The surface this binder covers belongs to a tetratricopeptide repeat protein from Bacteroidota. It runs from a loop at the start of the chain, across a helical patch of aromatic and aliphatic side chains, to an acidic loop near the far end.

Target sequence: MTKLNLNPGDDQVLNNYAYFLSLEKRDLEKAREMAEKVVKKHPKNATYLDTYAWVLFQMGSYEEAFKYMDEALKHENEPSGVMLEHYGDILFHLGKISEAVTWWKKAEGSAEASDKLTQKIKDGKYHE

The starting design, a 72-residue helical minibinder: SAKERRHREIRRRVRRVVRLLLRIEEGDDDDDDDAKEELIDNIDELLEEIKDDSDFRRLYNQLQSMREILQQ

This is the structural model for those sequences.
């Protein structure tokens, strides 16, 4: 449990907290455990799969992140800019730079894409 | 553009919310009323800003879920 009374049985809350930890690169093993728990309960939920993939990405597990992001994209007809940018980031770290740029461009113009998206596209490099 | 500036400002406010939340969760067991009040205020302001904005549907759902927990 947490100081904010986060219910461990509330899957959306667990997912949000895991995602927030991953954004700040804090308590990544805790984030992984929470995100994995949620994905196991909801194996076709694109949002939860994206969060789990991003936690894995932040831990440096790029091949596993790729696996789960691929699954997320199967269950989303119109992926969010967040998902599209995450997929590009994962592809870049797998050495698939041309593909990464292609997917980063798909996220262009999205309100929720990161402030670094334009720079990633321009440089062909990951930026944080 | 004014649209791009608004989006960047919203993303900056989101990062503030995340940092406040993590500060509260990682702090001592002391009651940090100022940080919690600021967290709630920032969430409420963001929710009002984006409530009818389809560009931020994912964010809205995340913030709404968090706000409901903070009322307990």
């Amino acid at each position: 449990m947490t100081k904010l009374n986060l219910n461990p049985g509330d899957d959306q809350v667990l997912n949000n907290y895991a995602y927030f930890l991953s954004l700040e690169k804090r308590d990544l093993e805790k984030a992984r455990e929470m995100a994995e728990k949620v994905v196991k309960k909801h194996p076709k939920n694109a949002t939860y799969l994206d969060t789990y993939a991003w936690v894995l990405f932040q831990m440096g597990s790029y091949e596993e992140a790729f696996k789960y992001m691929d699954e997320a994209l199967k269950h989303e007809n119109e992926p969010s800019g967040v998902m599209l940018e995450h997929y590009g980031d994962i592809l870049f770290h797998l050495g698939k730079i041309s593909e990464a740029v292609t997917w980063w461009k798909k996220a262009e113009g999205s309100a929720e894409a990161s402030d670094k998206l334009t720079q990633k596209i321009k440089d062909g490099k990951y930026h944080e | 553009s004014a649209k791009e500036r608004r989006h960047r400002e919203i993303r900056r406010r989101v990062r503030r919310v995340v940092r406040l939340l993590l500060r509260i969760e990682e702090g001592d067991d002391d009651d940090d009323d100022d940080a919690k009040e600021e967290l709630i205020d920032n969430i409420d302001e963001l929710l009002e800003e984006i409530k009818d904005d389809s560009d931020f549907r994912r964010l809205y759902n995340q913030l709404q879920s968090m706000r409901e927990i903070l009322q307990q």

All structures and outcomes here are computed predictions, untested by experiment. Each mutant is made from, and compared with, the current lead, meaning the best design so far.

## Arg11Ala

Arg11, in the binder's first helix, forms a salt bridge with target Asp115 and a hydrogen bond to the backbone of target Ala111. What does Arg11Ala do?

It brings a large predicted loss, and the binder can no longer be placed reliably. Alanine can make neither interaction, which suggests that the arginine anchors the helix to the acidic loop.

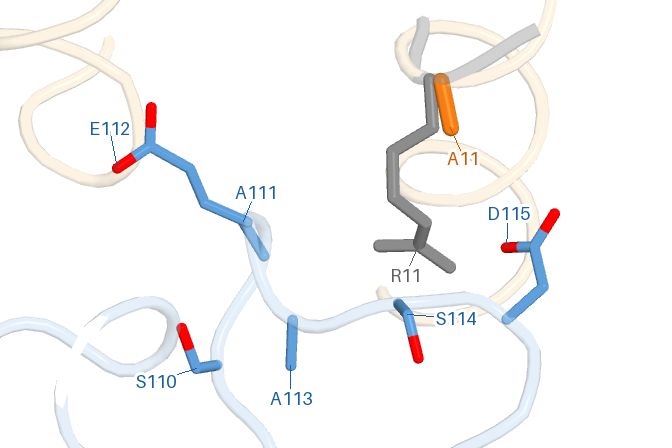
Arg11Ala overlaid on the earlier pose near target Ala111 and Asp115, with the old side chain gray, the new one orange and target residues blue. The close-ups each come from a single predicted structure, whose polar contacts are dashed; the discussion ignores those that don't recur across predictions.

## Asp55Ser

Binder Asp55 sits in the loop before the third helix, against target Ala111. How does Asp55Ser fare?

This is a predicted gain, and the mutant becomes the current lead. Ser55 only grazes target Ala111 and Glu112, while binder Arg19 gains a salt bridge with target Glu24. Removing a negative charge beside an acidic loop plausibly eases repulsion.

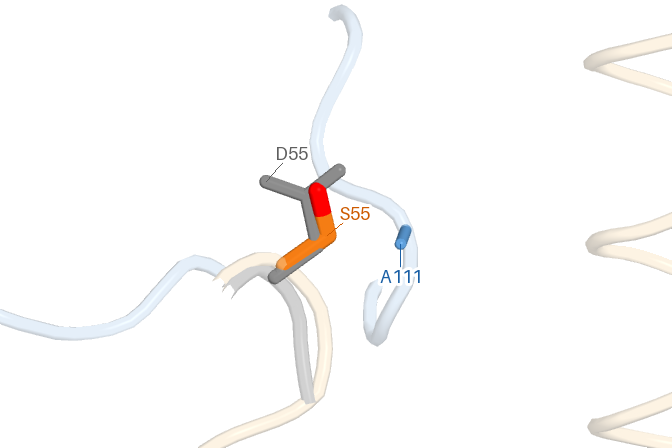
Asp55Ser beside target Ala111.

## Phe56Arg

In the same binder loop, Phe56 rests on target Ala111 and Glu112. What follows from Phe56Arg?

A large predicted loss follows, with no dependable binding arrangement. Although arginine complements the nearby charge, the site seems to need the ring's flat, nonpolar surface more.

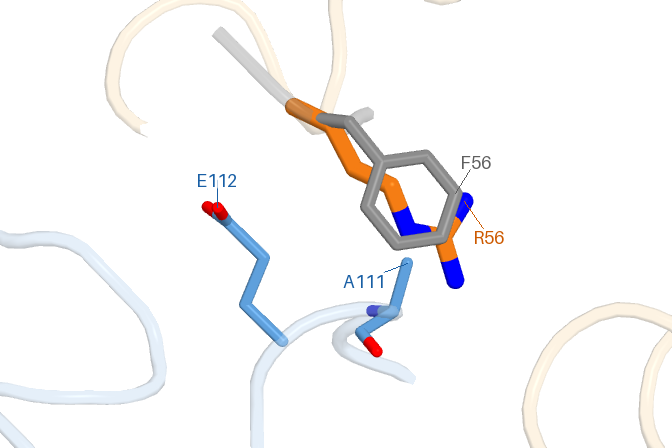
Phe56Arg overlaid on the earlier pose, with target Ala111 and Glu112.

## Ile69Val and Leu70Val

In the binder's third helix, Ile69 contacts target Leu6 and Val13, and Leu70 contacts target Leu4. What happens with Ile69Val and Leu70Val together?

The prediction is essentially unchanged, so neither is kept. Val69 retains both partners, Val70 only brushes target Leu4, and binder Arg58 loses its packing on target Val82. This edge apparently tolerates smaller hydrophobic side chains.

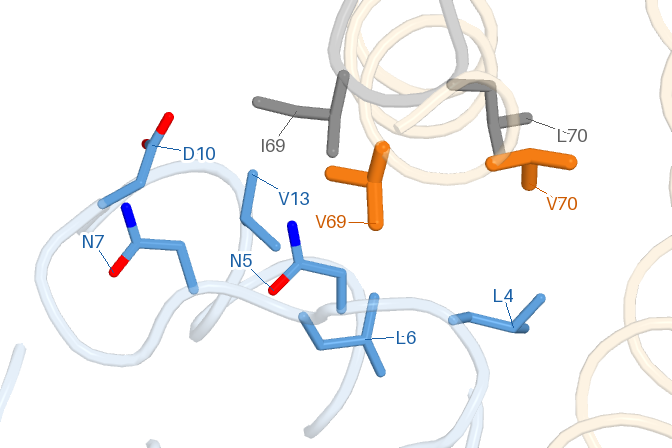
Ile69Val and Leu70Val near target Leu4, Leu6 and Val13.

## Leu22Gln and Ile24Val

In the binder's first helix, Leu22 nestles among target Tyr17, Phe20, Leu21, Glu24 and Arg26, while Ile24 meets target Leu4. How do Leu22Gln and Ile24Val affect the design?

They produce a large predicted loss and leave the binder's placement uncertain. A polar amide in a largely hydrophobic patch is the likelier cause, though the two substitutions are not separated.

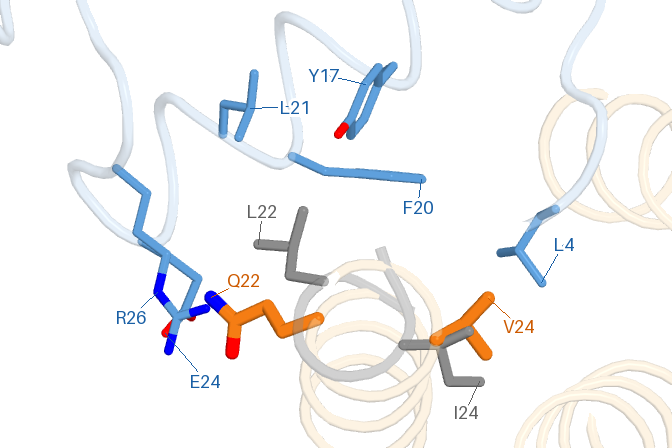
Leu22Gln and Ile24Val overlaid on the earlier pose, with target Leu4, Tyr17, Phe20 and Leu21.

## Arg11Lys and Val18Leu

Binder Arg11 now hydrogen-bonds to the backbones of target Ala111 and Ala113 while pairing with Asp115, and binder Val18 lies on target Phe20. What comes of Arg11Lys with Val18Leu?

The predicted loss is large, and no trustworthy pose emerges. Lysine keeps the charge but probably cannot reproduce arginine's spread of hydrogen bonds. The bulkier leucine may also contribute.

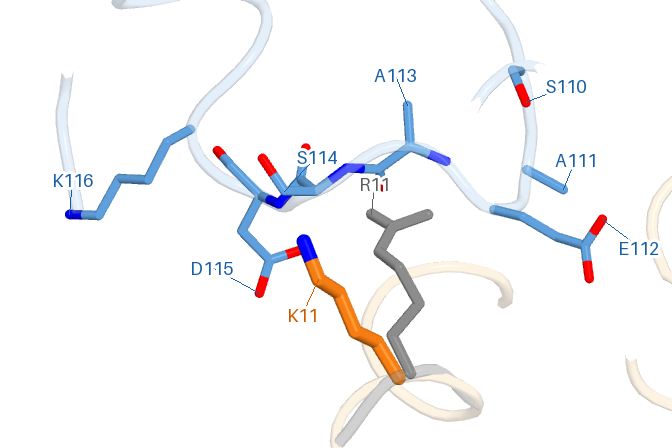
Arg11Lys overlaid on the earlier pose, with target Ala111, Ala113 and Asp115.

## Arg11Glu

With binder Arg11 still holding target Ala111, Ala113 and Asp115, what is the effect of Arg11Glu?

The mutant shows a large predicted loss and cannot be docked with confidence. Glutamate cannot donate hydrogen bonds to backbone carbonyls and should repel target Asp115. Together, the three replacements point to a need for arginine's guanidinium group.

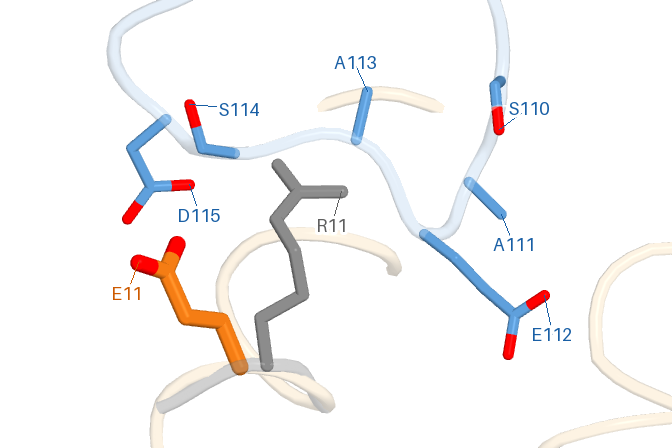
Arg11Glu overlaid on the earlier pose, along the target loop from Ser110 to Asp115.

## Arg57Lys

Arg57, at the start of the binder's third helix, makes only glancing contact with target Glu112. What does Arg57Lys change?

It gives a large predicted gain and joins Ser55 in the current lead. Lys57 itself still hardly reaches the target. However, binder Arg11 and the backbone of binder Arg58 now engage target Glu112, and binder Arg12 pairs with target Asp115. The binder's Arg19 salt bridge and some packing on target Leu4 disappear. The benefit may be indirect, through better seating against the acidic loop.

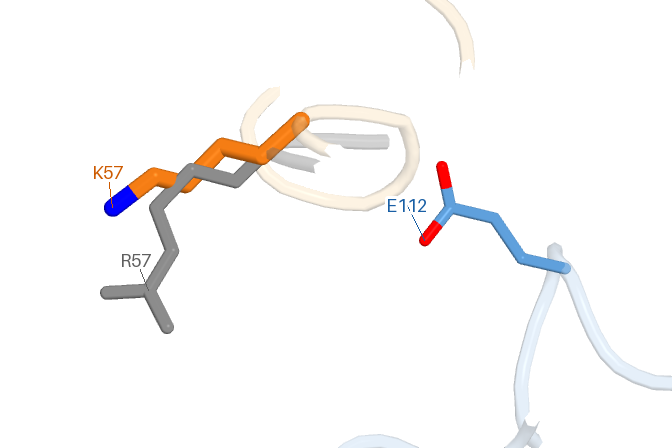
Arg57Lys beside target Glu112.

## Arg8Leu

Arg8, in the binder's first helix, lies against target Asp115. How does Arg8Leu compare?

The result is a large predicted loss. Leu8 scarcely meets Asp115, and the new contacts of binder Arg11 and Arg12 vanish, although packing on target Leu4 returns. A positive side chain probably suits this acidic neighborhood better than a hydrophobic one.

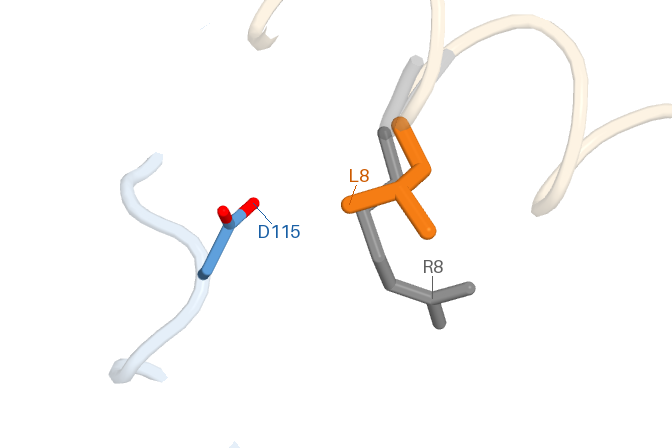
Arg8Leu beside target Asp115.

## Glu68Pro

Glu68, in the binder's third helix, sits near the like charge of target Asp10. Where does Glu68Pro leave the design?

It leaves it with a large predicted loss. Pro68 has no lasting target contact, and the distant binder residues Arg11 and Arg12 lose contacts with the acidic loop. Proline lacks the backbone hydrogen a helix needs, so distortion likely outweighs any relief from repulsion.

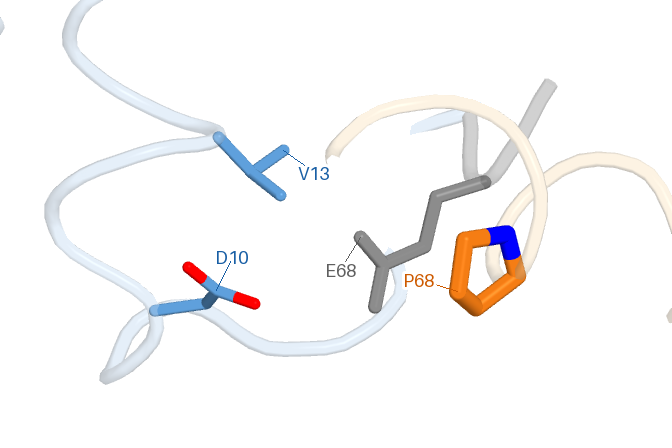
Glu68Pro near target Asp10 and Val13.

## Glu25Met and Ser55Asp

Binder Glu25, late in the first helix, skims target Thr2, Lys3, Leu4 and Tyr17, and binder Ser55 skims target Ala111 and Glu112. What do Glu25Met and Ser55Asp do together?

They cause a large predicted loss, even though Met25 packs against target Leu4, Leu6 and Tyr17. Asp55 returns to target Ala111, and other contacts with target Glu112 and Asp115 fall away. Restoring the aspartate undoes an earlier gain and probably explains part of this, but methionine's share is unknown.

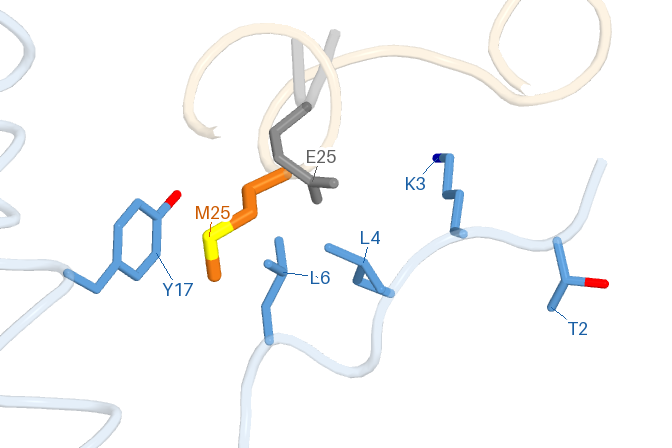
Glu25Met near target Leu4, Leu6 and Tyr17.

## Val18Ile and Asn42Glu

Binder Val18 touches target Phe20, whereas Asn42, in the binder's second helix, has no stable target contact. How does Val18Ile with Asn42Glu turn out?

The pair earns a predicted gain, and both enter the current lead. Ile18 stays on Phe20, and Glu42 remains off the interface. Binder Glu26 reaches target Thr2 and the Lys57 backbone bonds to target Glu112, while binder Gln72 loses a hydrogen bond to target Leu6. Isoleucine may cover the aromatic ring more fully, but neither substitution can be credited alone.

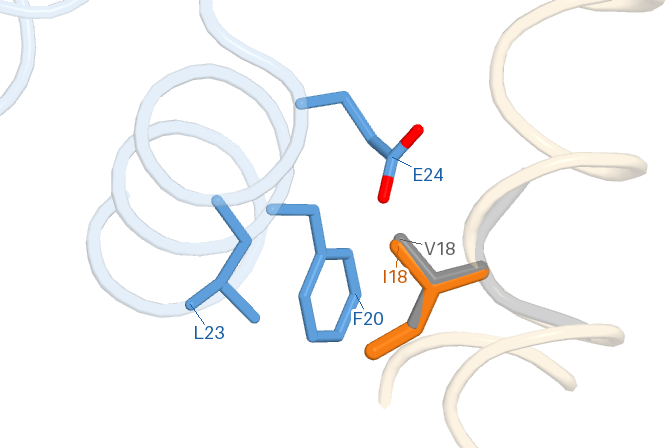
Val18Ile with target Phe20, Leu23 and Glu24.

## Phe56Ser

Binder Phe56 now leans on target Ala111. What results from Phe56Ser?

A large predicted loss results. Ser56 makes only faint contact with target Glu112, and binder Arg11 stops packing on that residue. Since arginine also fares badly here, the ring's nonpolar bulk probably helps seat the binder.

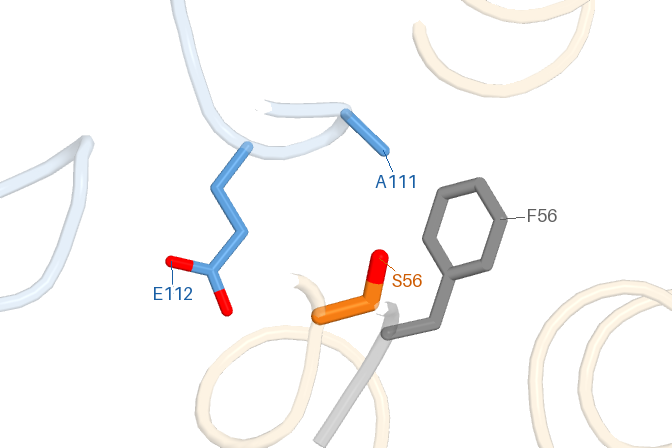
Phe56Ser with target Ala111 and Glu112.

## Glu25Trp

Binder Glu25 now shares a backbone-to-backbone hydrogen bond with target Lys3 and rests on target Tyr17. What is the outcome of Glu25Trp?

It is a large predicted loss. Trp25 contacts target Thr2, Leu4 and Tyr17 and hydrogen-bonds to the tyrosine, but the Lys3 bond is gone, as are contacts made by binder Arg8 and Arg15. Accommodating the big ring may disturb the rest of the helix's fit.

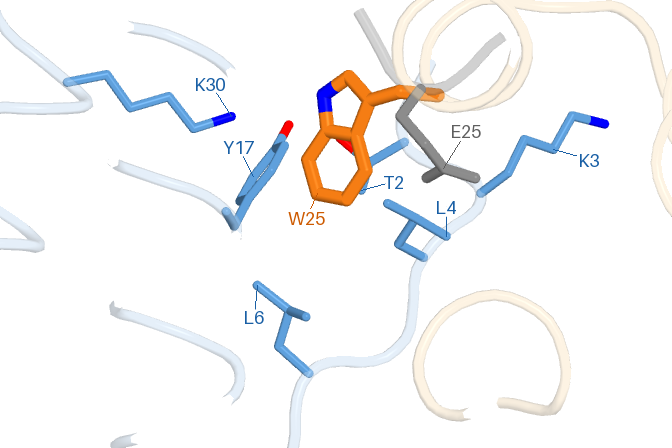
Glu25Trp among target Thr2, Lys3, Leu4 and Tyr17.

## His7Tyr

His7, early in the binder's first helix, sits against target Ala111. How does His7Tyr perform?

The prediction holds about level, and the current lead keeps histidine. Tyr7 covers the same alanine, though binder Glu26 leaves target Thr2. Either ring seems adequate for this small contact.

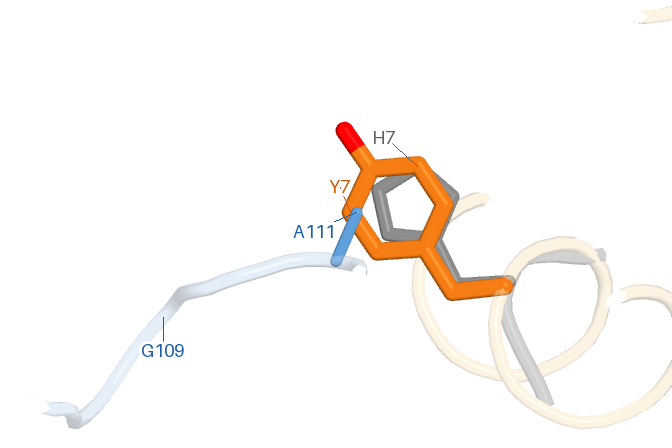
His7Tyr near target Gly109 and Ala111.

## Leu22Ala and Glu68Arg

Binder Leu22 fills the patch around target Tyr17, Phe20 and Leu21, and binder Glu68 remains near target Asp10. What happens with Leu22Ala and Glu68Arg?

The design suffers a large predicted loss. Ala22 just reaches target Tyr17, Arg68 finds no steady partner, and the binder moves, giving up contacts with target Ala111 and Asp115. Missing leucine bulk would explain both this and the Leu22Gln mutant, although each carries a second substitution.

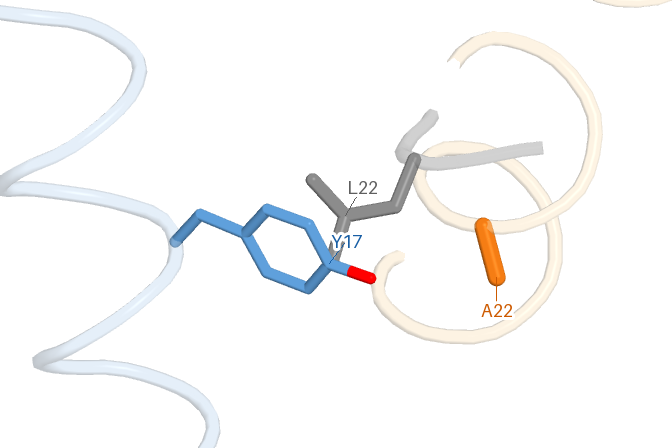
Leu22Ala beside target Tyr17, with the old binder overlaid on the new pose.

## Glu26Ala and Glu37Ala

Binder Glu26 touches target Thr2, Tyr17, Leu21 and Arg26, hydrogen-bonds to the tyrosine and lies near target Asp27. Glu37, in the binder's second helix, has no regular target partner. What do Glu26Ala and Glu37Ala do?

They make little predicted difference and are not carried forward. Ala26 merely grazes target Arg26, and Ala37 stays clear. Less repulsion from target Asp27 may offset the lost contacts.

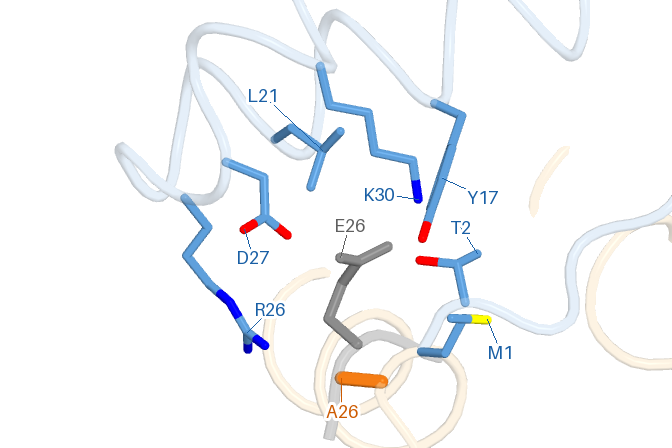
Glu26Ala near target Thr2, Tyr17, Arg26 and Asp27.

## Glu25Val and Gln62Leu

Binder Glu25 engages target Lys3 and Tyr17, while Gln62, in the binder's third helix, lies on target Tyr19 and Phe20. How do Glu25Val and Gln62Leu fare?

Together they bring a large predicted loss. Val25 meets target Leu4, and Leu62 meets target Asn16, Tyr19 and Phe20, but the binder shifts and loses contacts with target Ala111 and Asp115. Either substitution could favor local packing at the acidic loop's expense.

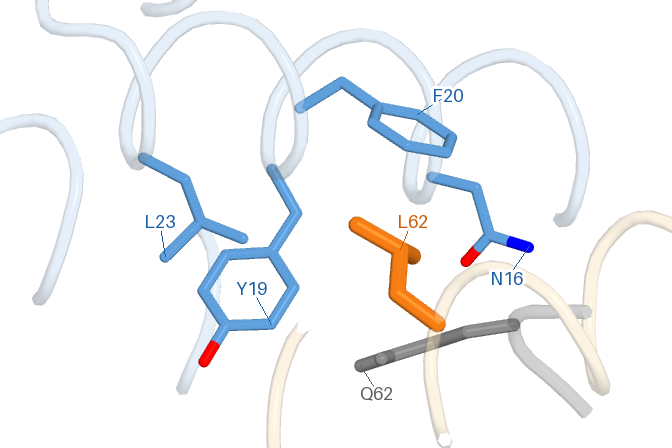
Gln62Leu with target Asn16, Tyr19, Phe20 and Leu23.

## Asn61Ser

Asn61, in the binder's third helix, hydrogen-bonds to target Gln12 and Asn16 and also packs against the glutamine. What does Asn61Ser yield?

It yields no clear predicted gain or loss, so asparagine stays. Ser61 bonds to both partners and adds a backbone hydrogen bond to target Asn16, suggesting that a smaller polar group can do the same job.

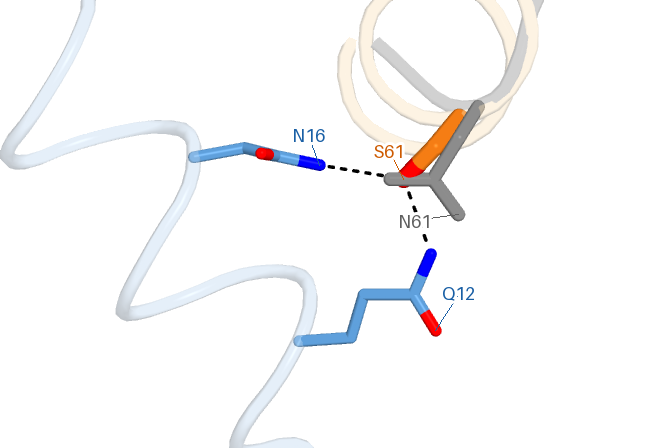
Asn61Ser with target Gln12 and Asn16.

## What the target wants

The best design overall carries Val18Ile, Asn42Glu, Asp55Ser and Arg57Lys. It represents a large predicted gain over the start, with a confidently modelled interface.

Its sequence: SAKERRHREIRRRVRRVIRLLLRIEEGDDDDDDDAKEELIDEIDELLEEIKDDSSFKRLYNQLQSMREILQQ

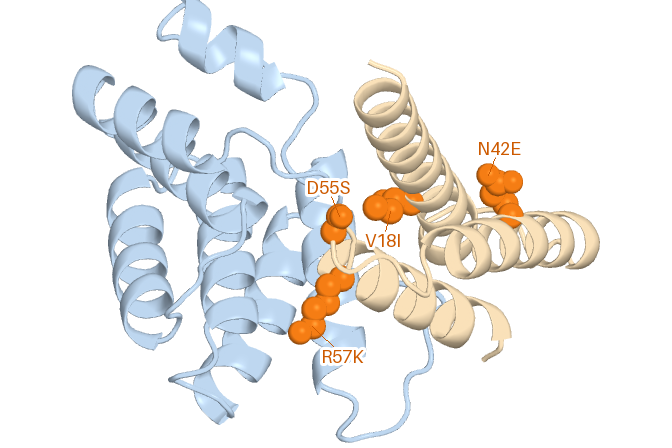
The final complex, with the target pale blue, the binder pale orange and the side chains that differ from the start as orange spheres.

At the target's acidic loop, the predictions favor arginine at binder positions 8 and 11, the latter bonding to both the loop's backbone and target Asp115. They also favor phenylalanine at binder position 56, serine over aspartate at 55, and lysine over arginine at 57, a preference that direct contacts do not explain.

Over target Tyr17 and Phe20, they favor aliphatic bulk from binder Ile18 and Leu22, though that evidence comes from paired substitutions. Binder position 7 accepts either ring tried, 61 accepts a small hydrogen-bonding group, and 26, 69 and 70 tolerate trimming.

The predictions argue against negative charge facing the acidic loop, proline in the binder's third helix, and hydrophobic replacements for binder Glu25, of which only tryptophan is tested alone. Above all, they disfavor extra local packing that comes at the cost of contacts with the target's acidic loop.